Q: The target is the HicA protein from Sphingobacteriaceae.

Target sequence: MSLPLTNHTLEKLEQLLLAIGFKVRYEKGNFKTGSCLLEHNKIVVVNKFSNLEGKIAALITLIKQTNPDENLLDEKQRQFFHSLQQTELF

Starting minibinder: SLARYRRNIRRVRRAIRQFRRARRKLKRFIRRVKRNDGDSPEGKEKIDNAESQLKLVEELLDMHEKALKKGSLKKGKVQTNFDFGDIQ

A: All structures and binding outcomes here are computed predictions, with nothing measured in an experiment.

Q: What do the binder swaps Leu73→Arg and Phe82→Arg do?

A: Predicted binding is far weaker, so the starting design remains the incumbent. Both positions lie in loops. Leu73 only grazes the target, but Phe82 rests against the target strand residues Gly34, Ser35, Cys36 and Val45. A charged arginine probably suits that largely nonpolar patch poorly, though this design has no reliable modelled pose from which to read new contacts.

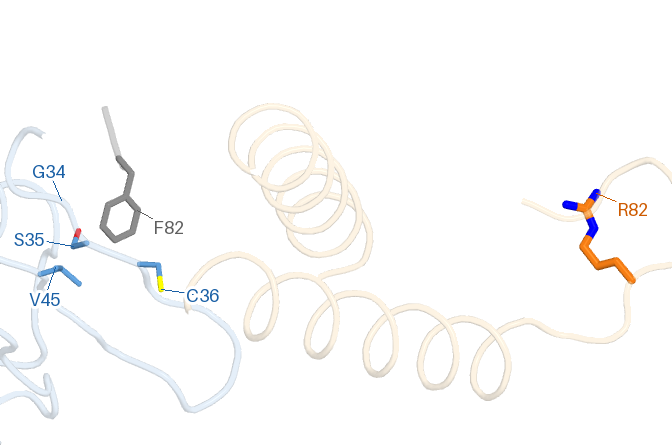
Phe82→Arg is overlaid on the earlier pose, with the old side chain gray, the new one orange, and target Gly34, Ser35, Cys36 and Val45 blue. Here and below, any dashes link polar atoms that lie close in one sampled model; the text follows the consensus of the predictions, so the two can differ.

Q: How about Asp48→Glu with Phe82→Leu?

A: This design ranks about the same, and neither swap is kept. Leucine covers the same target patch as phenylalanine, suggesting that an aromatic ring is optional there. In the binder's second helix, Glu48 loses the salt bridge that aspartate makes to target Lys28, with no evident net cost.

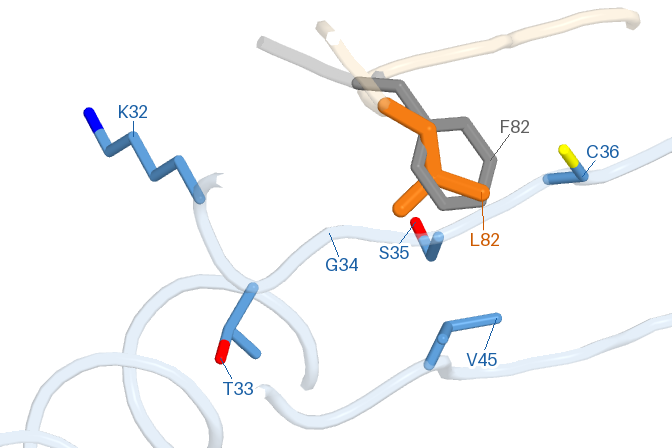
Phe82→Leu is shown with target Gly34, Ser35, Cys36 and Val45.

Q: What happens with Asp48→Asn, Thr80→Lys and Phe84→Met?

A: The predicted effect is negative. Neutral Asn48 cannot keep the salt bridge to target Lys28, and Met84, in a loop, gives up a light touch on target Asn30 and Phe31. On the binder's strand, Lys80 leans on target Cys36 as threonine does. The cost cannot be assigned to any one swap.

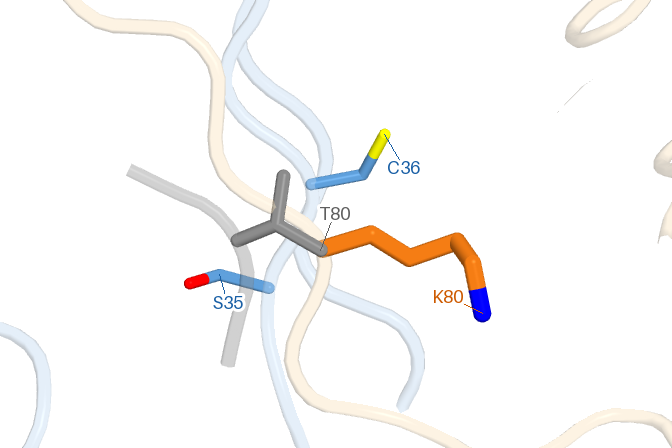
Thr80→Lys appears beside target Ser35 and Cys36.

Q: And Ser52→Ala with Leu60→Phe?

A: The pair is predicted to boost binding, and this design becomes the incumbent. Both sit in the second helix. Where Leu60 just brushes target Cys36, the larger phenylalanine reaches Cys36, Ile43 and Val45. Ala52 stays against target Lys28 but lacks serine's hydrogen bond to its backbone. Fuller nonpolar packing may help, as may alanine's preference for helices.

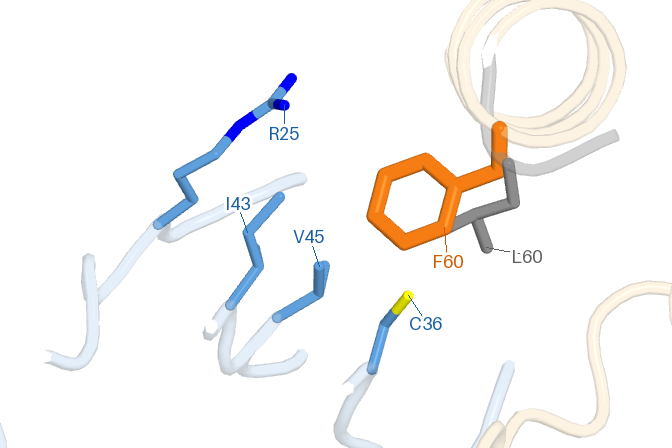
Leu60→Phe is drawn with target Arg25, Cys36, Ile43 and Val45.

Q: How do Phe60→Val and Val78→Leu fare?

A: The design ranks worse than the incumbent. Val60 retains only a faint contact with target Ile43, while loop residue 78 meets target Leu38 either way. Valine is short and branches near the backbone, so it may both underfill the site and sit less comfortably in the helix.

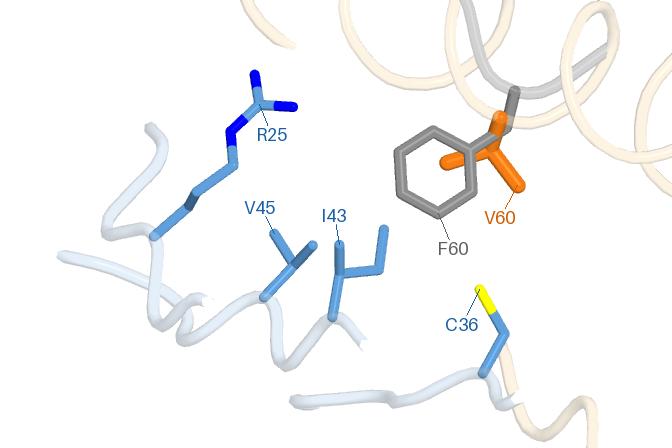
Phe60→Val is shown near target Arg25, Cys36, Ile43 and Val45.

Q: What about Met63→Val and Phe82→Tyr?

A: They are predicted to diminish binding sharply. In the second helix, Val63 hardly reaches target Leu38 and Asn41, which the longer methionine lies against. Tyr82 keeps the ring's contacts and adds hydrogen bonds to the target backbone at Cys36 and Ile43. Those bonds may not repay the cost of burying a hydroxyl, or the loss at 63 may dominate.

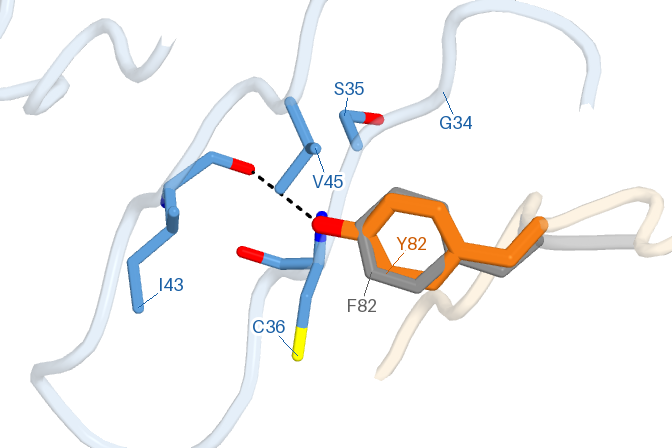
Phe82→Tyr appears with target Gly34, Ser35, Cys36, Ile43 and Val45.

Q: What comes of Asn49→Tyr and Gln53→Tyr?

A: Predicted binding is weaker. Both are second-helix positions. Binder Tyr49 keeps the contact with target Phe49 and adds hydrogen bonds to the target backbone at Gly29 and Asn30. Tyr53 reproduces glutamine's contacts along that same loop. A salt bridge from binder Lys70 to target Glu39 disappears, but the local contacts do not explain the decline.

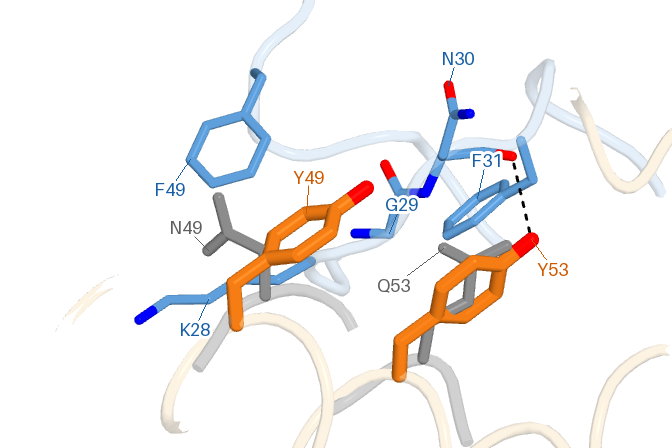
Gln53→Tyr and Asn49→Tyr are drawn with target Gly29, Asn30, Phe31 and Phe49.

Q: And Asp48→Arg with Met63→Ser?

A: This design ranks worse. Arg48 replaces the negative partner of target Lys28 with a positive charge and finds no lasting contact. Small, polar Ser63 loses target Asn41 and only skims Leu38. Either loss could matter, and the second echoes the design with valine at 63.

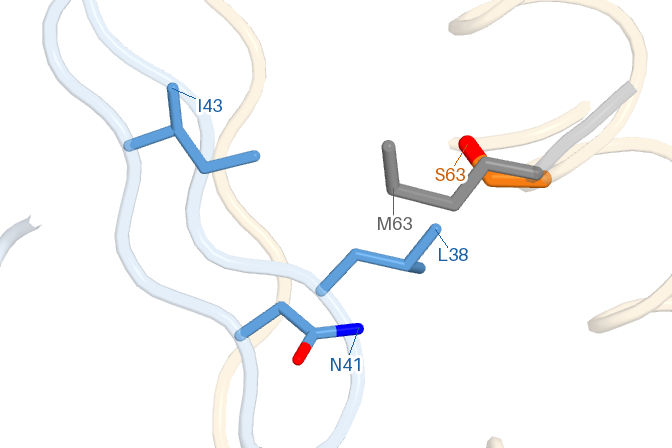
Met63→Ser is shown beside target Leu38, Asn41 and Ile43.

Q: What do Gln53→Thr, Val78→Asn and Thr80→Phe do?

A: Predicted binding is essentially unchanged, so the incumbent stays. Thr53 hydrogen-bonds to target Asn30 but lacks glutamine's reach to Gly29 and Phe31. Asn78 remains on target Leu38 and adds a hydrogen bond to the Glu39 backbone, while Phe80 makes fuller contact with target Cys36. Gains and losses may cancel.

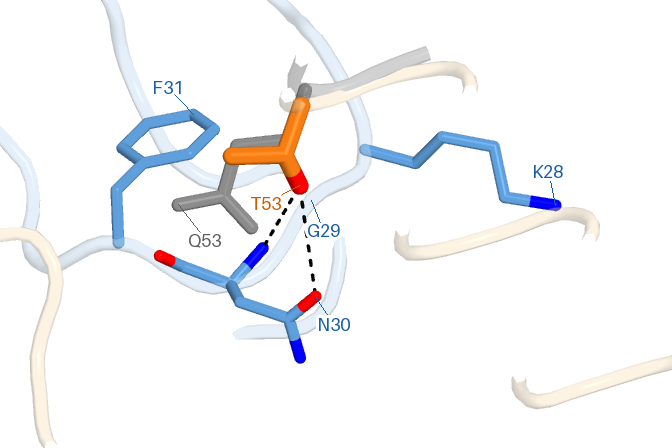
Gln53→Thr appears with target Lys28, Gly29, Asn30 and Phe31.

Q: How about Gln53→Thr, Glu58→Lys and Phe60→Leu?

A: The predicted effect is positive, and all three second-helix swaps enter the incumbent. Their own contacts do not explain it: Thr53 keeps only the hydrogen bond to the target Asn30 backbone, Leu60 surrenders most of the ring's packing, and residue 58 has no persistent target contact in either form. Elsewhere, binder His64 and Thr80 settle against target Cys36, and binder Asp83 gains a salt bridge to target Lys32, so a small shift in overall fit may be responsible.

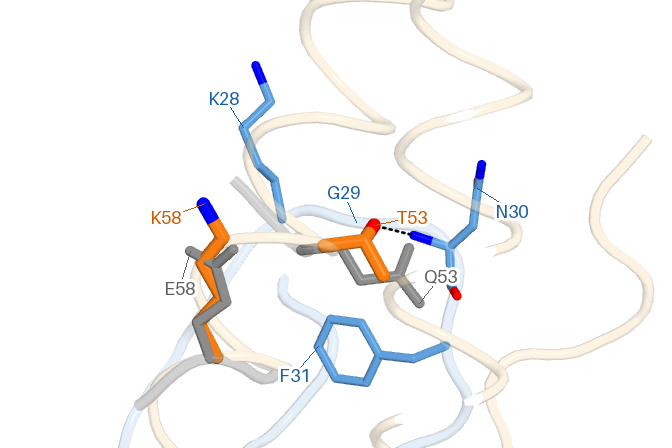
Gln53→Thr and Glu58→Lys are shown with target Lys28, Gly29, Asn30 and Phe31.

Q: What happens with Asp48→Phe and Phe82→Ala?

A: The design ranks far worse. Phe48 forfeits the salt bridge to target Lys28, and Ala82 loses target Val45 and scarcely reaches Gly34 and Ser35. Since the earlier design with Glu48 and Leu82 tolerates losing that bridge, the vacated patch at 82 is the likelier cause.

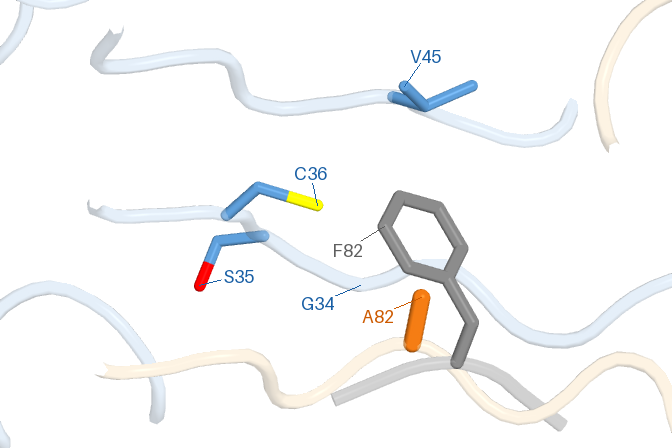
Phe82→Ala is drawn with target Gly34, Ser35, Cys36 and Val45.

Q: And Leu73→Arg with Phe84→Met?

A: Together they are predicted to diminish binding. In the incumbent, the Leu73 backbone hydrogen-bonds to target Glu39, and Phe84 rests on target Phe31. Arg73 loses that bond, perhaps by shifting the loop, and Met84 only brushes Phe31. A flexible methionine may match that aromatic neighbor less well than another ring does.

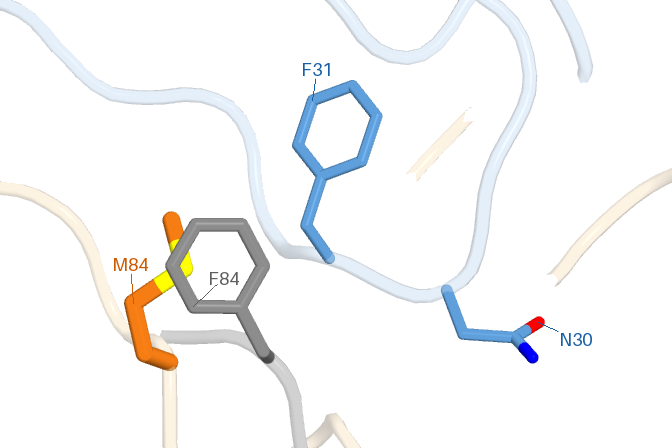
Phe84→Met appears beside target Asn30 and Phe31.

Q: How do Ser72→Asp and Leu73→Asn fare?

A: Predicted binding is stronger, making this design the incumbent. Asn73 keeps its backbone hydrogen bond to target Glu39 and adds a side-chain bond to that residue's backbone, which leucine cannot do. The backbone of binder Lys74 also engages Glu39. Asp72 trades serine's bond with target Glu39 for one with His40, although its negative charge lies close to Glu39. The richer network between the two loops plausibly outweighs that repulsion.

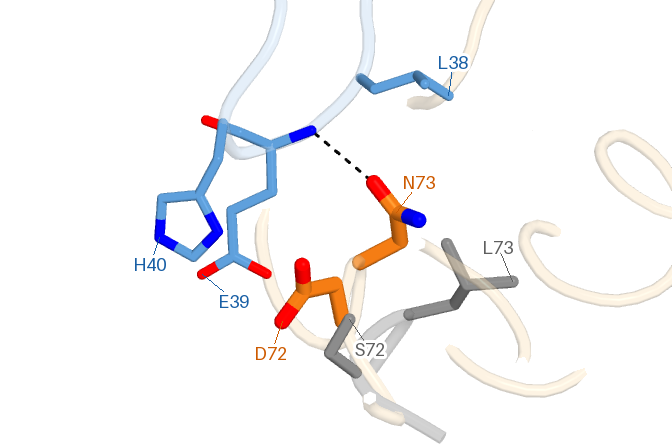
Leu73→Asn and Ser72→Asp are shown with target Leu38, Glu39 and His40.

Q: What about Leu60→Phe, Val78→Asn and Thr80→Phe?

A: The predicted effect is strongly negative. Phe60 regains target Cys36, Ile43 and Val45, and Asn78 bonds to the target Glu39 backbone. However, binder residues 64 and 80 come off Cys36, and binder Asn73 loses its own bond to the Glu39 backbone. The same three residues coexist without net harm in an earlier design, so their effect seems to depend on context, perhaps through competition between Asn78 and Asn73.

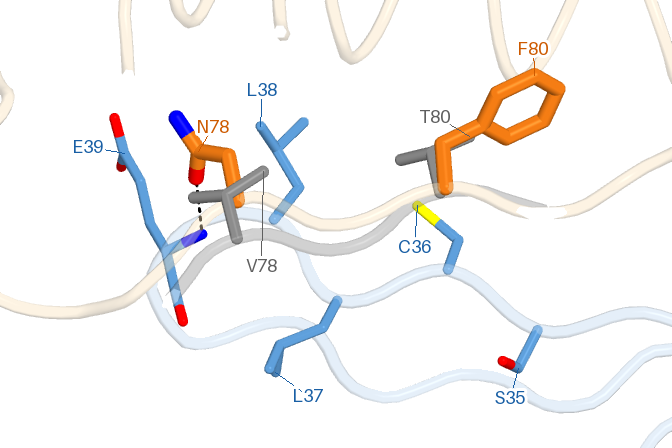
Val78→Asn and Thr80→Phe are drawn along target Ser35 through Glu39.

Q: What comes of Thr53→Glu, Asn73→Leu and Gln79→Glu?

A: This design ranks worse. Glu53 adds contact with target Gly29 and Phe31, and strand residue 79 keeps its backbone pairing with target Leu37. With leucine at 73, the hydrogen bonds from binder residues 73 and 74 to target Glu39 vanish. That fits a useful role for Asn73, though the added negative charges could also contribute.

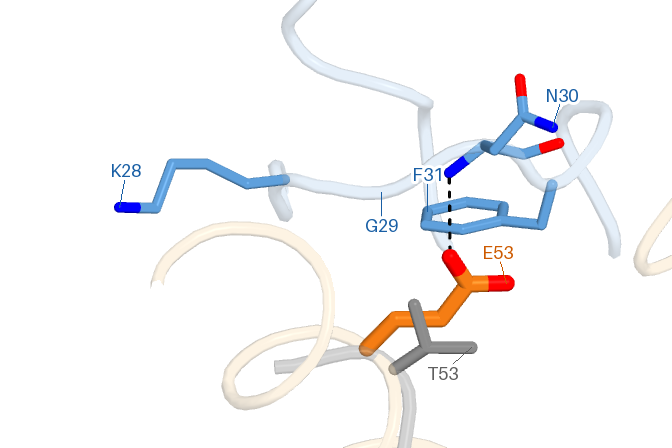
Thr53→Glu appears with target Lys28, Gly29, Asn30 and Phe31.

Q: And Asp48→Glu, Val78→Asn and Gln79→Val?

A: Predicted binding is weaker. The three positions keep their respective contacts with target Lys28, Leu38 and Leu37, which leaves no direct explanation. Binder Asn73 again loses its bond to the target Glu39 backbone when Asn78 is present, hinting at a disturbed loop.

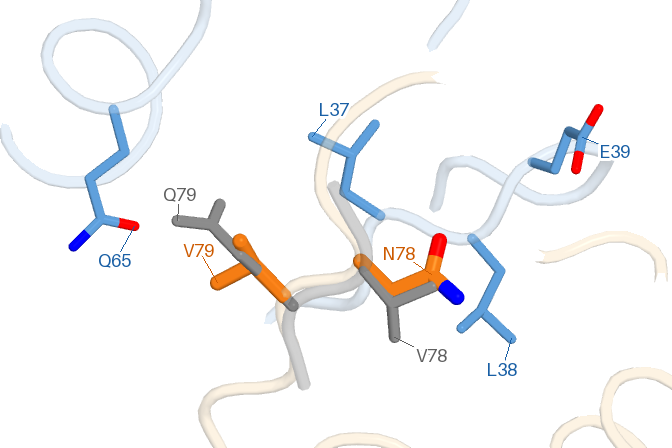
Gln79→Val and Val78→Asn are shown with target Leu37, Leu38, Glu39 and Gln65.

Q: What do Lys75→His, Gln79→Trp and Phe82→Ser do?

A: They are predicted to diminish binding greatly. Loop residue His75 makes fuller contact with target Glu39, and Trp79 adds contact with target Cys36 while preserving the strand pairing. But Ser82 leaves phenylalanine's patch almost bare, and binder Asn73 and Lys74 lose their hydrogen bonds to Glu39. Both losses probably count.

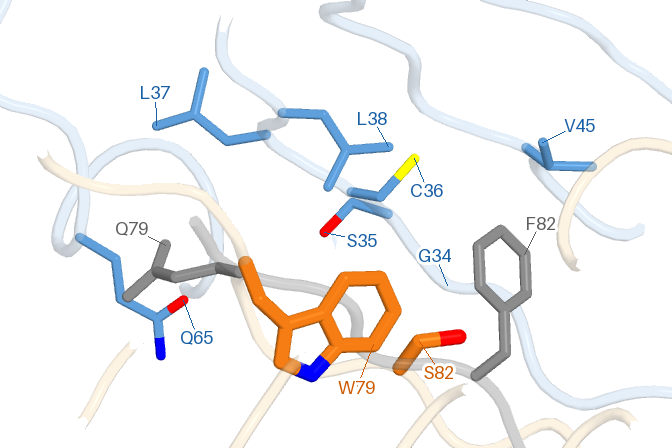
Gln79→Trp and Phe82→Ser are drawn with target Gly34 through Leu38, Val45 and Gln65.

Q: Which design is best overall?

A: It is the incumbent carrying Ser52→Ala, Gln53→Thr, Glu58→Lys, Ser72→Asp and Leu73→Asn, with position 60 back at leucine. Its modelled interface is confident, and it ranks far better than the start.

Final sequence: SLARYRRNIRRVRRAIRQFRRARRKLKRFIRRVKRNDGDSPEGKEKIDNAEATLKLVKELLDMHEKALKKGDNKKGKVQTNFDFGDIQ

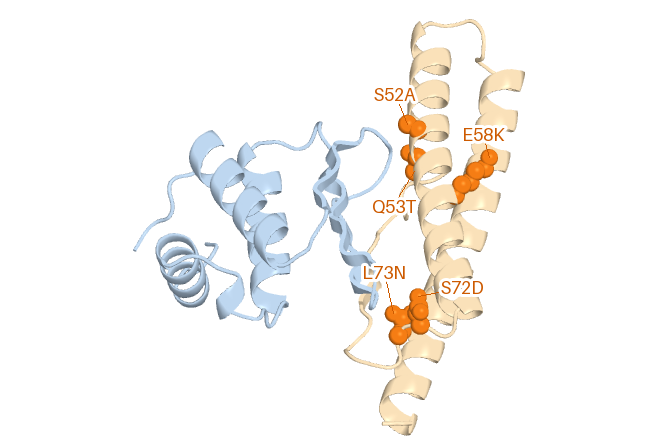
The whole final complex shows the target in pale blue and the binder in pale orange, with side chains that differ from the start as orange spheres.

Q: What does this target want from a binder?

A: The predictions favor a binder that pairs its backbone with the target's, through binder residues 79, 81 and 83 against target Leu37, Ser35 and Lys32. Side-chain preferences are inferences, because the swaps come in groups. The clearest is for a large nonpolar residue at binder position 82, phenylalanine or leucine, over target Gly34, Ser35 and Val45. Every design with arginine, tyrosine, alanine or serine there ranks far worse.

The predictions also favor the long binder Met63 against target Leu38, aromatic Phe84 against target Phe31, and a polar loop with Asp72 and Asn73 hydrogen-bonding to target His40 and Glu39. Along the helix, the best design has small Ala52 and Thr53, nonpolar Leu56, and acidic Asp48 and Glu59 facing target Lys28 and Arg25, though 56 and 59 are never varied. Binder position 60 accepts leucine or, in some contexts, phenylalanine.

They argue against short side chains at binder positions 60 and 63, arginine at 73, and Asn78 alongside Asn73. Extra contacts alone are a poor guide, since several designs gain them and still rank worse.